# A minibinder against the signal recognition particle 19 kDa protein

The target was the signal recognition particle 19 kDa protein from Methanotrichaceae.

Target sequence: MSSKDGRWVIWPAYIDAGRSRGQGRAVSRRDAVEEPTVDEILVAALEMGLQAEAERDKHYPKEWWEKSGRVRVQKKGPKAALVREIATRIRRRRG

Starting binder: GESEEEREEREQEIAEEARRRGQELLRQGLSAKEILERIKEFKKEQRDKGLLPPDYGDEYENYFPDRDPDDPEFDKEFKEKLAAQ

Predicted starting complex, target first:
Amino acid sequence: MSSKDGRWVIWPAYIDAGRSRGQGRAVSRRDAVEEPTVDEILVAALEMGLQAEAERDKHYPKEWWEKSGRVRVQKKGPKAALVREIATRIRRRRG
Amino acid sequence: GESEEEREEREQEIAEEARRRGQELLRQGLSAKEILERIKEFKKEQRDKGLLPPDYGDEYENYFPDRDPDDPEFDKEFKEKLAAQ
Repeated sequence: MSSKDGRWVIWPAYIDAGRSRGQGRAVSRRDAVEEPTVDEILVAALEMGLQAEAERDKHYPKEWWEKSGRVRVQKKGPKAALVREIATRIRRRRG
Repeated sequence: GESEEEREEREQEIAEEARRRGQELLRQGLSAKEILERIKEFKKEQRDKGLLPPDYGDEYENYFPDRDPDDPEFDKEFKEKLAAQ
């Protein structure tokens, strides 16, 4: 488990319904969303009352040739639960 | 041992180095096939040093399984992605 004094790093790939688990998806396809953006992840984290920061110039390590960006999010509970909640909020915001 | 945050930062540093090396190879005129193979070798070196986990699979198998590495259109598409900021 990560230290309490850090933040989780959340990559768009974690919740992208268009990616396989091997490509980095960390939630079920049912819980995922299509083509999530860094802005959507940031907004979801802020709606949860968490400190969050977008780092738009970062490249997902498995896809080093593409700039997806990432969001650093205040730790609150297990990372898997946080990632799933972010995806849920994005899905509901999209309508 | 190592925290998840420390591991992620190390992996990000290696990915940034892979991108820098890929962009330099692009400037030298190497093909997408050659660039991907050279970066695969670089990443293998990092795994052999214990700096990357084994679950970093082959980019070609994971992301381009239906592309011919000698296809000029694949070459162009990959190079455009690598060149983009």

All structures and binding outcomes were predicted by computation, not measured.

## Variant 1

In the computational screen, Glu9→Asn, Ile39→Asn and Phe78→Met together were predicted to leave binding about unchanged. In binder helix 2, Asn39 still lay against target Trp64, as isoleucine had. In helix 4, Met78 kept target Trp65 but let go of Trp64, which binder Leu36 now reached, perhaps in compensation. The starting design was retained.

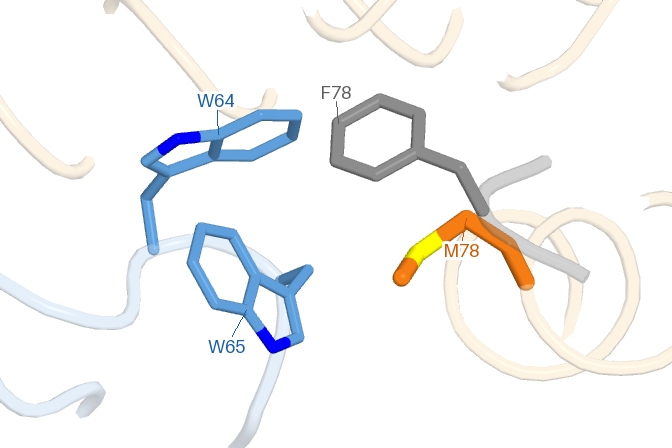
Phe78→Met beside target Trp64 and Trp65, with the old side chain gray, the new one orange and target residues blue. Dashes in these pictures mark polar contacts in a single prediction; a bond that most other predictions lack is treated as absent in the text.

## Variant 2

For Glu16→Lys, Arg19→Leu and Tyr56→Ala, the computed effect on binding was roughly neutral. In binder helix 1, Lys16 replaced a salt bridge to target Lys58 with a like charge. Leu19 still touched target His59 but lacked arginine's hydrogen bonds, and loop residue Ala56 lost target Lys62. New hydrogen bonds from binder Glu8 and Lys43 may have offset these losses. The mutations were not kept.

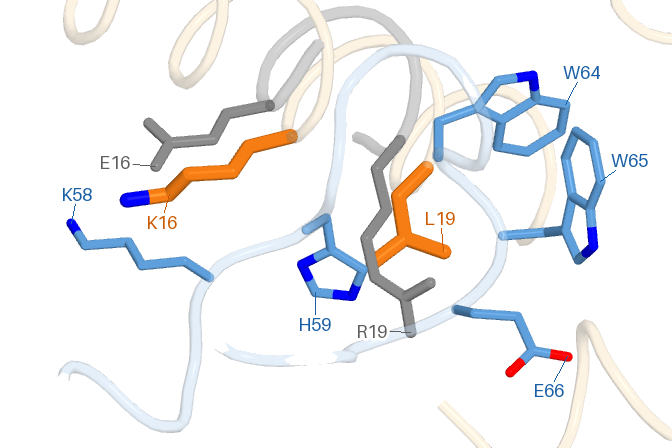
Arg19→Leu and Glu16→Lys with target Lys58, His59, Trp64, Trp65 and Glu66.

## Variant 3

Where Asn62→Ile and Tyr63→Phe were made, predicted affinity climbed. In binder helix 3, Ile62 kept the backbone hydrogen bond to target Gln23 and added packing against it. Phe63, like tyrosine, nestled among target Gln23, Lys62, Glu63 and Trp65, suggesting that the hydroxyl was dispensable. The added nonpolar contact plausibly helped, though neither mutation was tested alone. Both were carried forward.

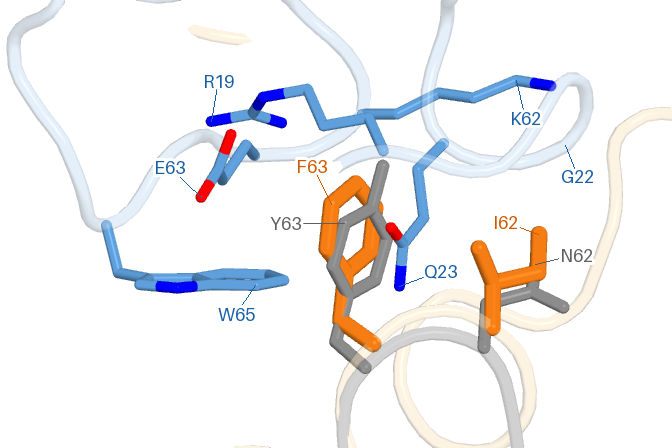
Tyr63→Phe and Asn62→Ile with target Gln23, Lys62, Glu63 and Trp65.

## Variant 4

Leu52→Ile with Glu59→Phe rendered the binder less potent in the prediction. Binder loop position 52 made no lasting target contact in either form. In helix 3, Phe59 still touched target Lys62 but lost glutamate's packing against Trp65 and hydrogen bond to Trp64. A rigid ring may have fitted here less well than a flexible acid. The pair was discarded.

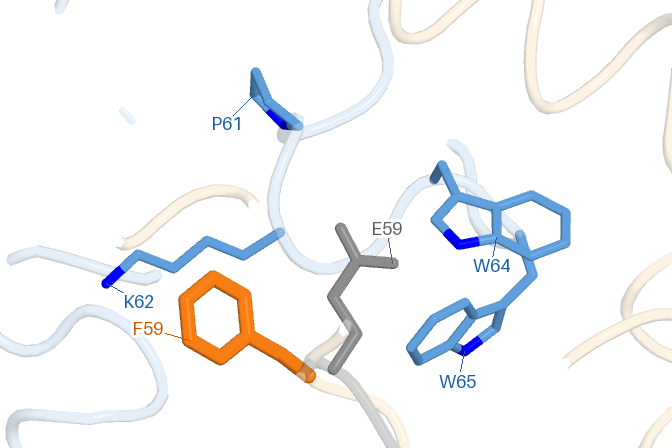
Glu59→Phe with target Pro61, Lys62, Trp64 and Trp65.

## Variant 5

Following Lys44→Arg and Asp66→Gly, modelled affinity increased over the best design so far. Neither binder position, 44 in helix 2 or 66 in a loop, steadily touched the target before or after. Binder Glu16 traded a hydrogen bond to target His59 for a salt bridge to Lys58, but the contacts did not clearly explain the gain. Both mutations were kept.

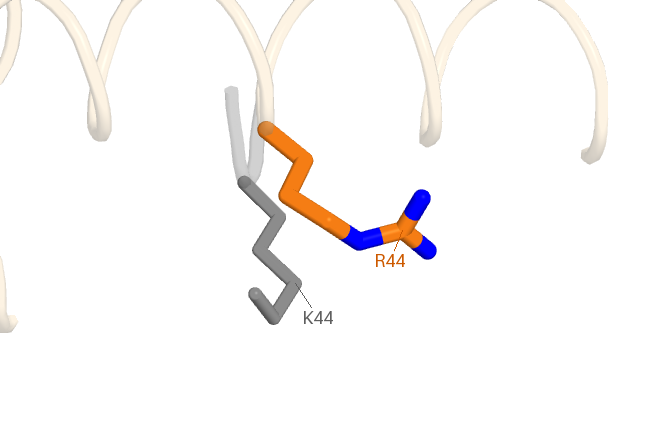
Lys44→Arg, with no target residue near enough to draw.

## Variant 6

The binder received Ile39→Met, Tyr60→Glu and Ile62→Asn, and the predicted outcome was a large decline in binding. Met39 stayed against target Trp64. In helix 3, Glu60 gained contacts that tyrosine had lacked, hydrogen-bonding to target Trp64 and touching Trp65, while Asn62 gave up the packing against target Gln23. Binder helix 1 also lost salt bridges to target Arg70 and Lys58, so the local gains were apparently outweighed. None of the three was kept.

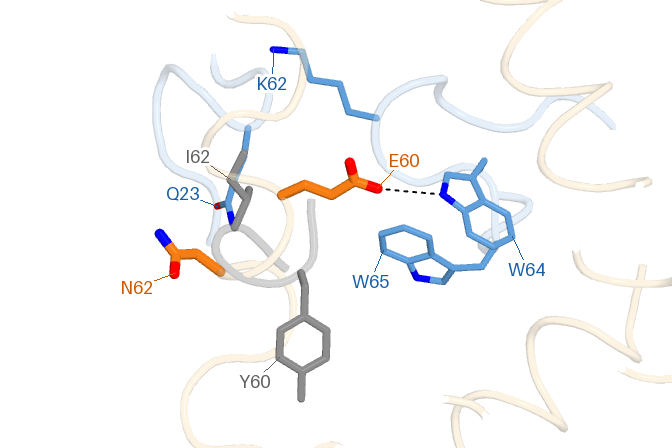
Ile62→Asn and Tyr60→Glu with target Gln23, Lys62, Trp64 and Trp65, the old binder overlaid on the new pose.

## Variant 7

Gln12→Arg and Arg19→Met were predicted to weaken binding greatly, and were dropped. In binder helix 1, Gln12 had rested against target Lys58, while Arg19 had touched target His59 and hydrogen-bonded to the backbone of Trp64 and Trp65. The variant could not be placed reliably, so its contacts were unknown. Since leucine had been tolerated at 19, a bulky cation at 12 was the likelier culprit.

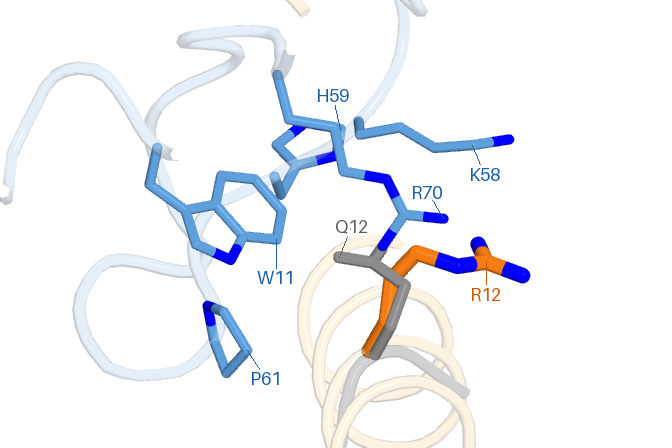
Gln12→Arg with target Trp11, Lys58, His59, Pro61 and Arg70.

## Variant 8

The computed effect of Lys43→Leu and Glu59→Asp was about neutral for binding. In binder helix 2, Leu43 lost lysine's hydrogen bond to the backbone of target Pro61 and only grazed Trp64. Asp59, a methylene shorter than glutamate, no longer held target Lys62, Trp64 or Trp65. Binder Leu36 and Tyr60 gained contact with target Trp65, possibly making up the difference. The best design so far stood.

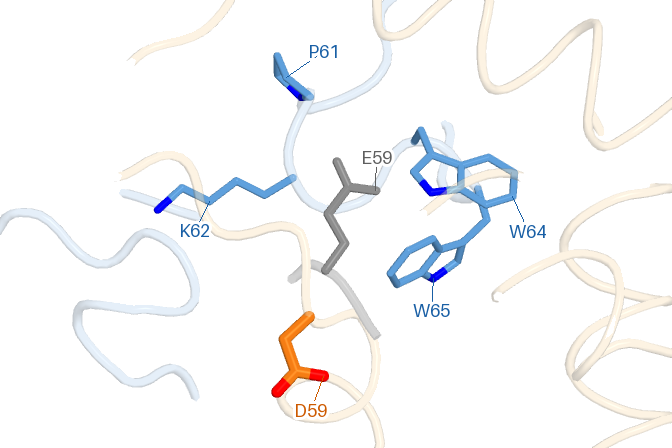
Glu59→Asp with target Pro61, Lys62, Trp64 and Trp65.

## Variant 9

With Phe63→Glu and Gln85→Asp in place, predicted affinity fell. The binder's Phe63 ring had spanned target Gln23, Lys62, Glu63 and Trp65, whereas glutamate retained only Trp65. At the binder's C terminus, Asp85 merely brushed target Lys67, where glutamine had packed. Exchanging a broad aromatic surface for an acid near target Glu63 was a plausible cost. Neither mutation was kept.

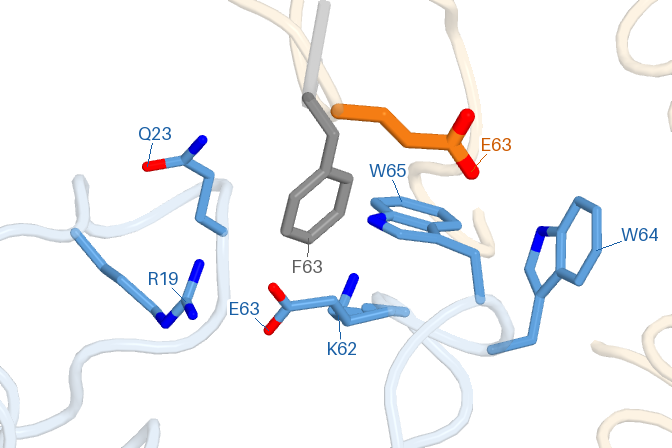
Phe63→Glu with target Gln23, Lys62, Glu63 and Trp65.

## Variant 10

Leu30→Ile and Ile39→Leu made the modelled binder far less potent, and were rejected. Binder loop position 30 remained without a stable target contact, and Leu39 met target Trp64 as isoleucine had. These local contacts did not explain so large a drop. Helix 1 lost contacts with target Arg70, Pro61 and Lys58, hinting that altered side-chain branching had disturbed how the helices sat.

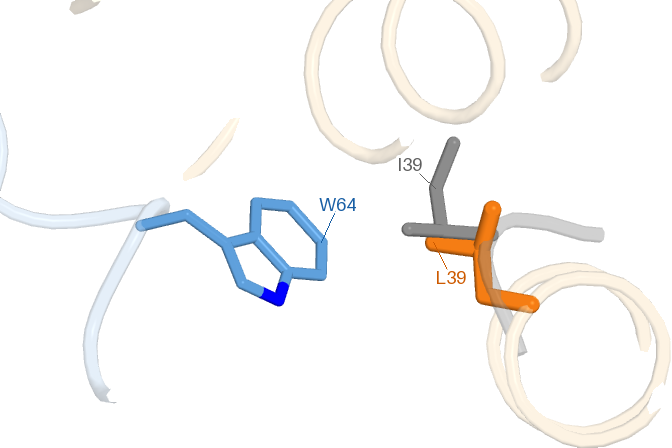
Ile39→Leu beside target Trp64.

## Variant 11

After Glu4→Tyr and Glu16→Leu, computed affinity decreased sharply relative to the best design so far. In binder helix 1, Glu4 had lain against target Trp8 and paired with Lys79, while Glu16 had paired with target Lys58. The binder now shifted, bringing Tyr4 to target Ala26 and Leu16 to target Pro61. The acids may have held the helix in register, with Glu4 perhaps mattering more, since Lys16 had been tolerated. Both glutamates were retained.

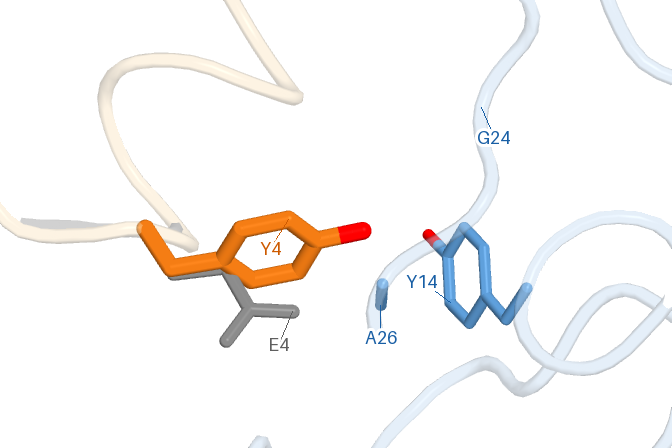
Glu4→Tyr with target Tyr14, Gly24 and Ala26, the old binder overlaid on the new pose.

## Variant 12

Lys43→Leu and Pro54→Ser were introduced, and the predicted outcome was improved binding. Binder Leu43 again gave up the hydrogen bond to target Pro61 and skimmed Trp64. Loop position 54 had no persistent target contact either way, but neighbouring Asp55 gained a salt bridge to target Lys62, and Tyr56 reached target Pro61. Removing proline may have let the loop settle. Alternatively, Leu43 carried a benefit that Asp59 had masked in variant 8. Both mutations were carried forward.

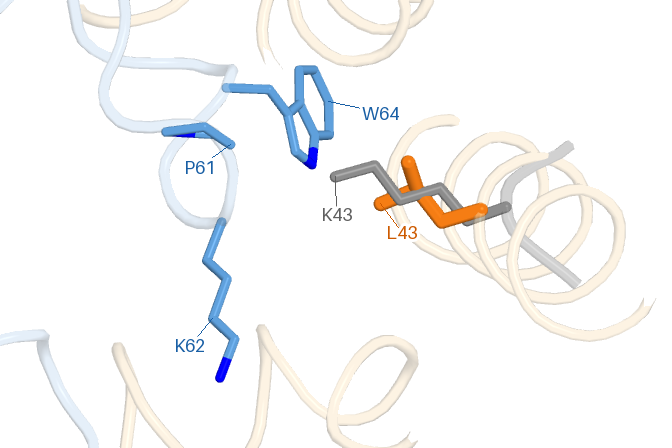
Lys43→Leu with target Pro61, Lys62 and Trp64.

## Variant 13

In the screen, Ala15→Arg and Arg19→Phe were predicted to weaken binding severely. No dependable bound arrangement emerged. In binder helix 1, the small Ala15 had sat against target Pro61, where arginine probably lacked room. Phenylalanine at 19 also could not have supplied arginine's hydrogen bonds to the target backbone. The pair was discarded.

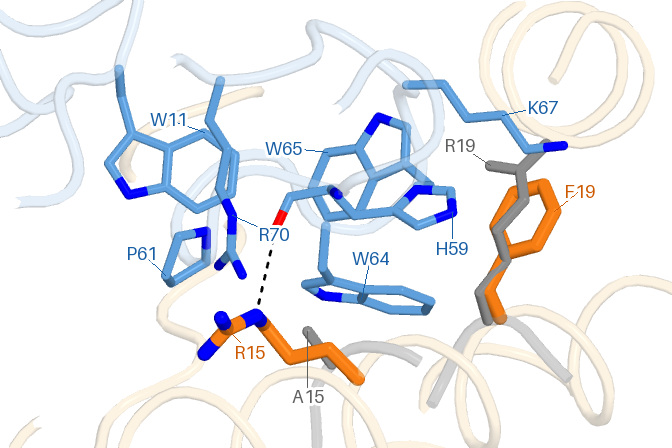
Arg19→Phe and Ala15→Arg with target His59, Pro61, Trp64 and Trp65.

## Variant 14

For Gln12→Tyr and Lys81→His, the modelled effect on binding was strongly unfavorable. Binder Tyr12 kept target Lys58 and added Trp11 and Pro61, but its helix neighbours Glu8, Glu11 and Glu16 lost contacts, suggesting crowding. In binder helix 4, His81 made only a hydrogen bond to target Glu66, where lysine had formed a salt bridge and also touched Trp65. Neither mutation was kept.

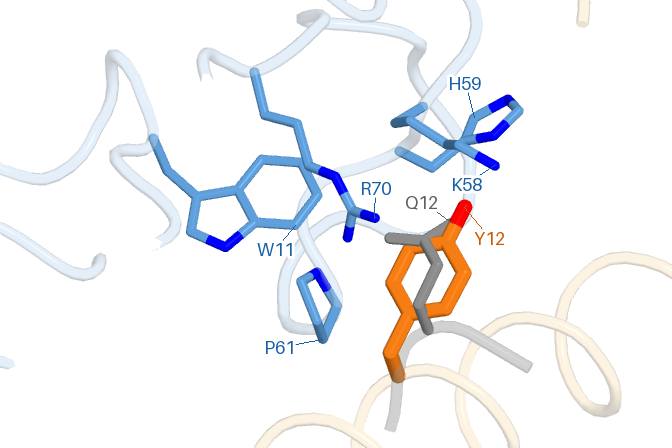
Gln12→Tyr with target Trp11, Lys58, His59, Pro61 and Arg70.

## Variant 15

Where Glu5→Gln and Glu59→Asp were made, expected affinity dropped. In binder helix 1, the uncharged Gln5 lost a salt bridge to target Lys75 and leaned on target Lys4 instead. Asp59 again fell short of target Lys62 and Trp65, and binder Asp55 lost its salt bridge. Both charge and reach may have mattered, although Asp59 had been tolerated when introduced with Leu43. The mutations were dropped.

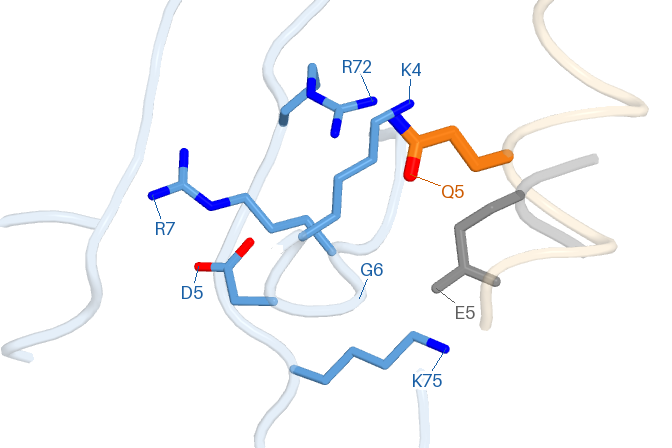
Glu5→Gln with target Lys4, Arg7, Arg72 and Lys75.

## Variant 16

Glu4→Met and Glu11→Ile rendered the binder less potent by prediction, and were not kept. In binder helix 1, Ile11 preserved the contact with target Pro61, but Met4 held neither target Trp8 nor Lys79. As in variant 11, this suggested that position 4 benefited from a carboxylate to pair with the lysine, though neither variant isolated it.

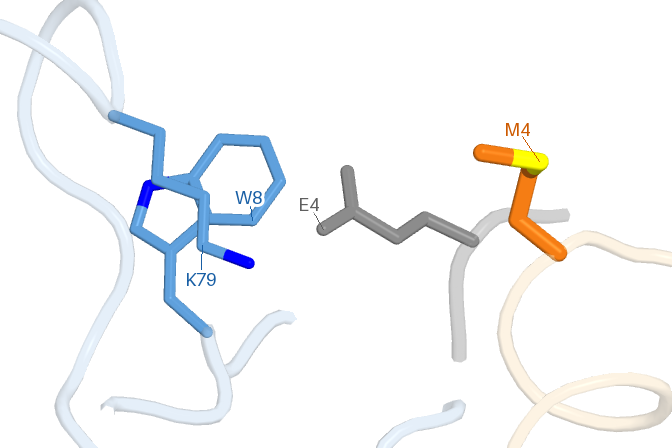
Glu4→Met with target Trp8 and Lys79.

## Variant 17

Following Tyr60→Pro, Pro69→Leu and Glu80→Ala, predicted affinity increased over the best design so far. These binder positions, in helix 3, a loop and helix 4 respectively, had no sustained target contact before or after. Binder Arg19 gained a hydrogen bond to target His59, and binder Leu36 met target Trp65, so the benefit was probably indirect. All three mutations were kept.

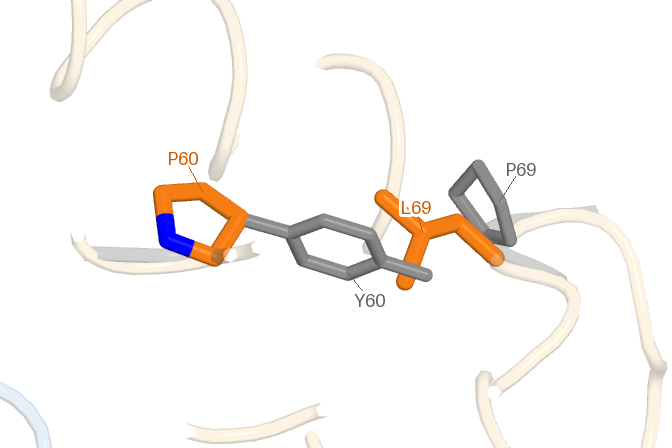
Tyr60→Pro and Pro69→Leu, with no target residue near enough to draw.

## The resulting design and the target's preferences

Variant 17 was the best overall and was predicted to bind far better than the start. It carried Lys43→Leu, Lys44→Arg, Pro54→Ser, Tyr60→Pro, Asn62→Ile, Tyr63→Phe, Asp66→Gly, Pro69→Leu and Glu80→Ala.

Final sequence: GESEEEREEREQEIAEEARRRGQELLRQGLSAKEILERIKEFLREQRDKGLLPSDYGDEPEIFFPGRDLDDPEFDKEFKAKLAAQ

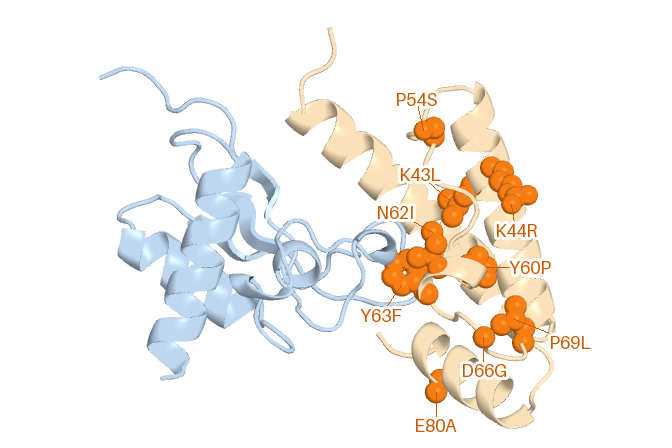
The whole final complex, with the target pale blue, the binder pale orange and side chains that differ from the start as orange spheres.

The predictions favored an acidic helix 1, with binder Glu4, Glu5, Glu9 and Glu16 paired to target Lys79, Lys75, Arg70 and Lys58 respectively, although 9 and 16 could be replaced in some combinations. They also favored a modest glutamine at 12 and a small alanine at 15. Binder Arg19 hydrogen-bonded to the target loop, but appeared less essential than its contacts implied.

Around target Trp64 and Trp65, the favored surface was hydrophobic, built from binder Ala18, Leu36, Ile39, Phe63, Phe64, Phe78 and Leu82. Alongside it, the predictions favored a nonpolar Ile62 against target Gln23, Asp55 and the longer Glu59 at target Lys62, and a positive Lys81 opposite target Glu66.

They disfavored combinations that added bulk at binder 12 or 15, removed the acid at 4 or 5, put a ring at 59, replaced the ring at 63 with an acid, or put leucine or methionine at 39. Because mutations always came in groups, these assignments remained inferences. Overall, the predictions favored preserving the central contacts while varying positions at and beyond the edge of the interface.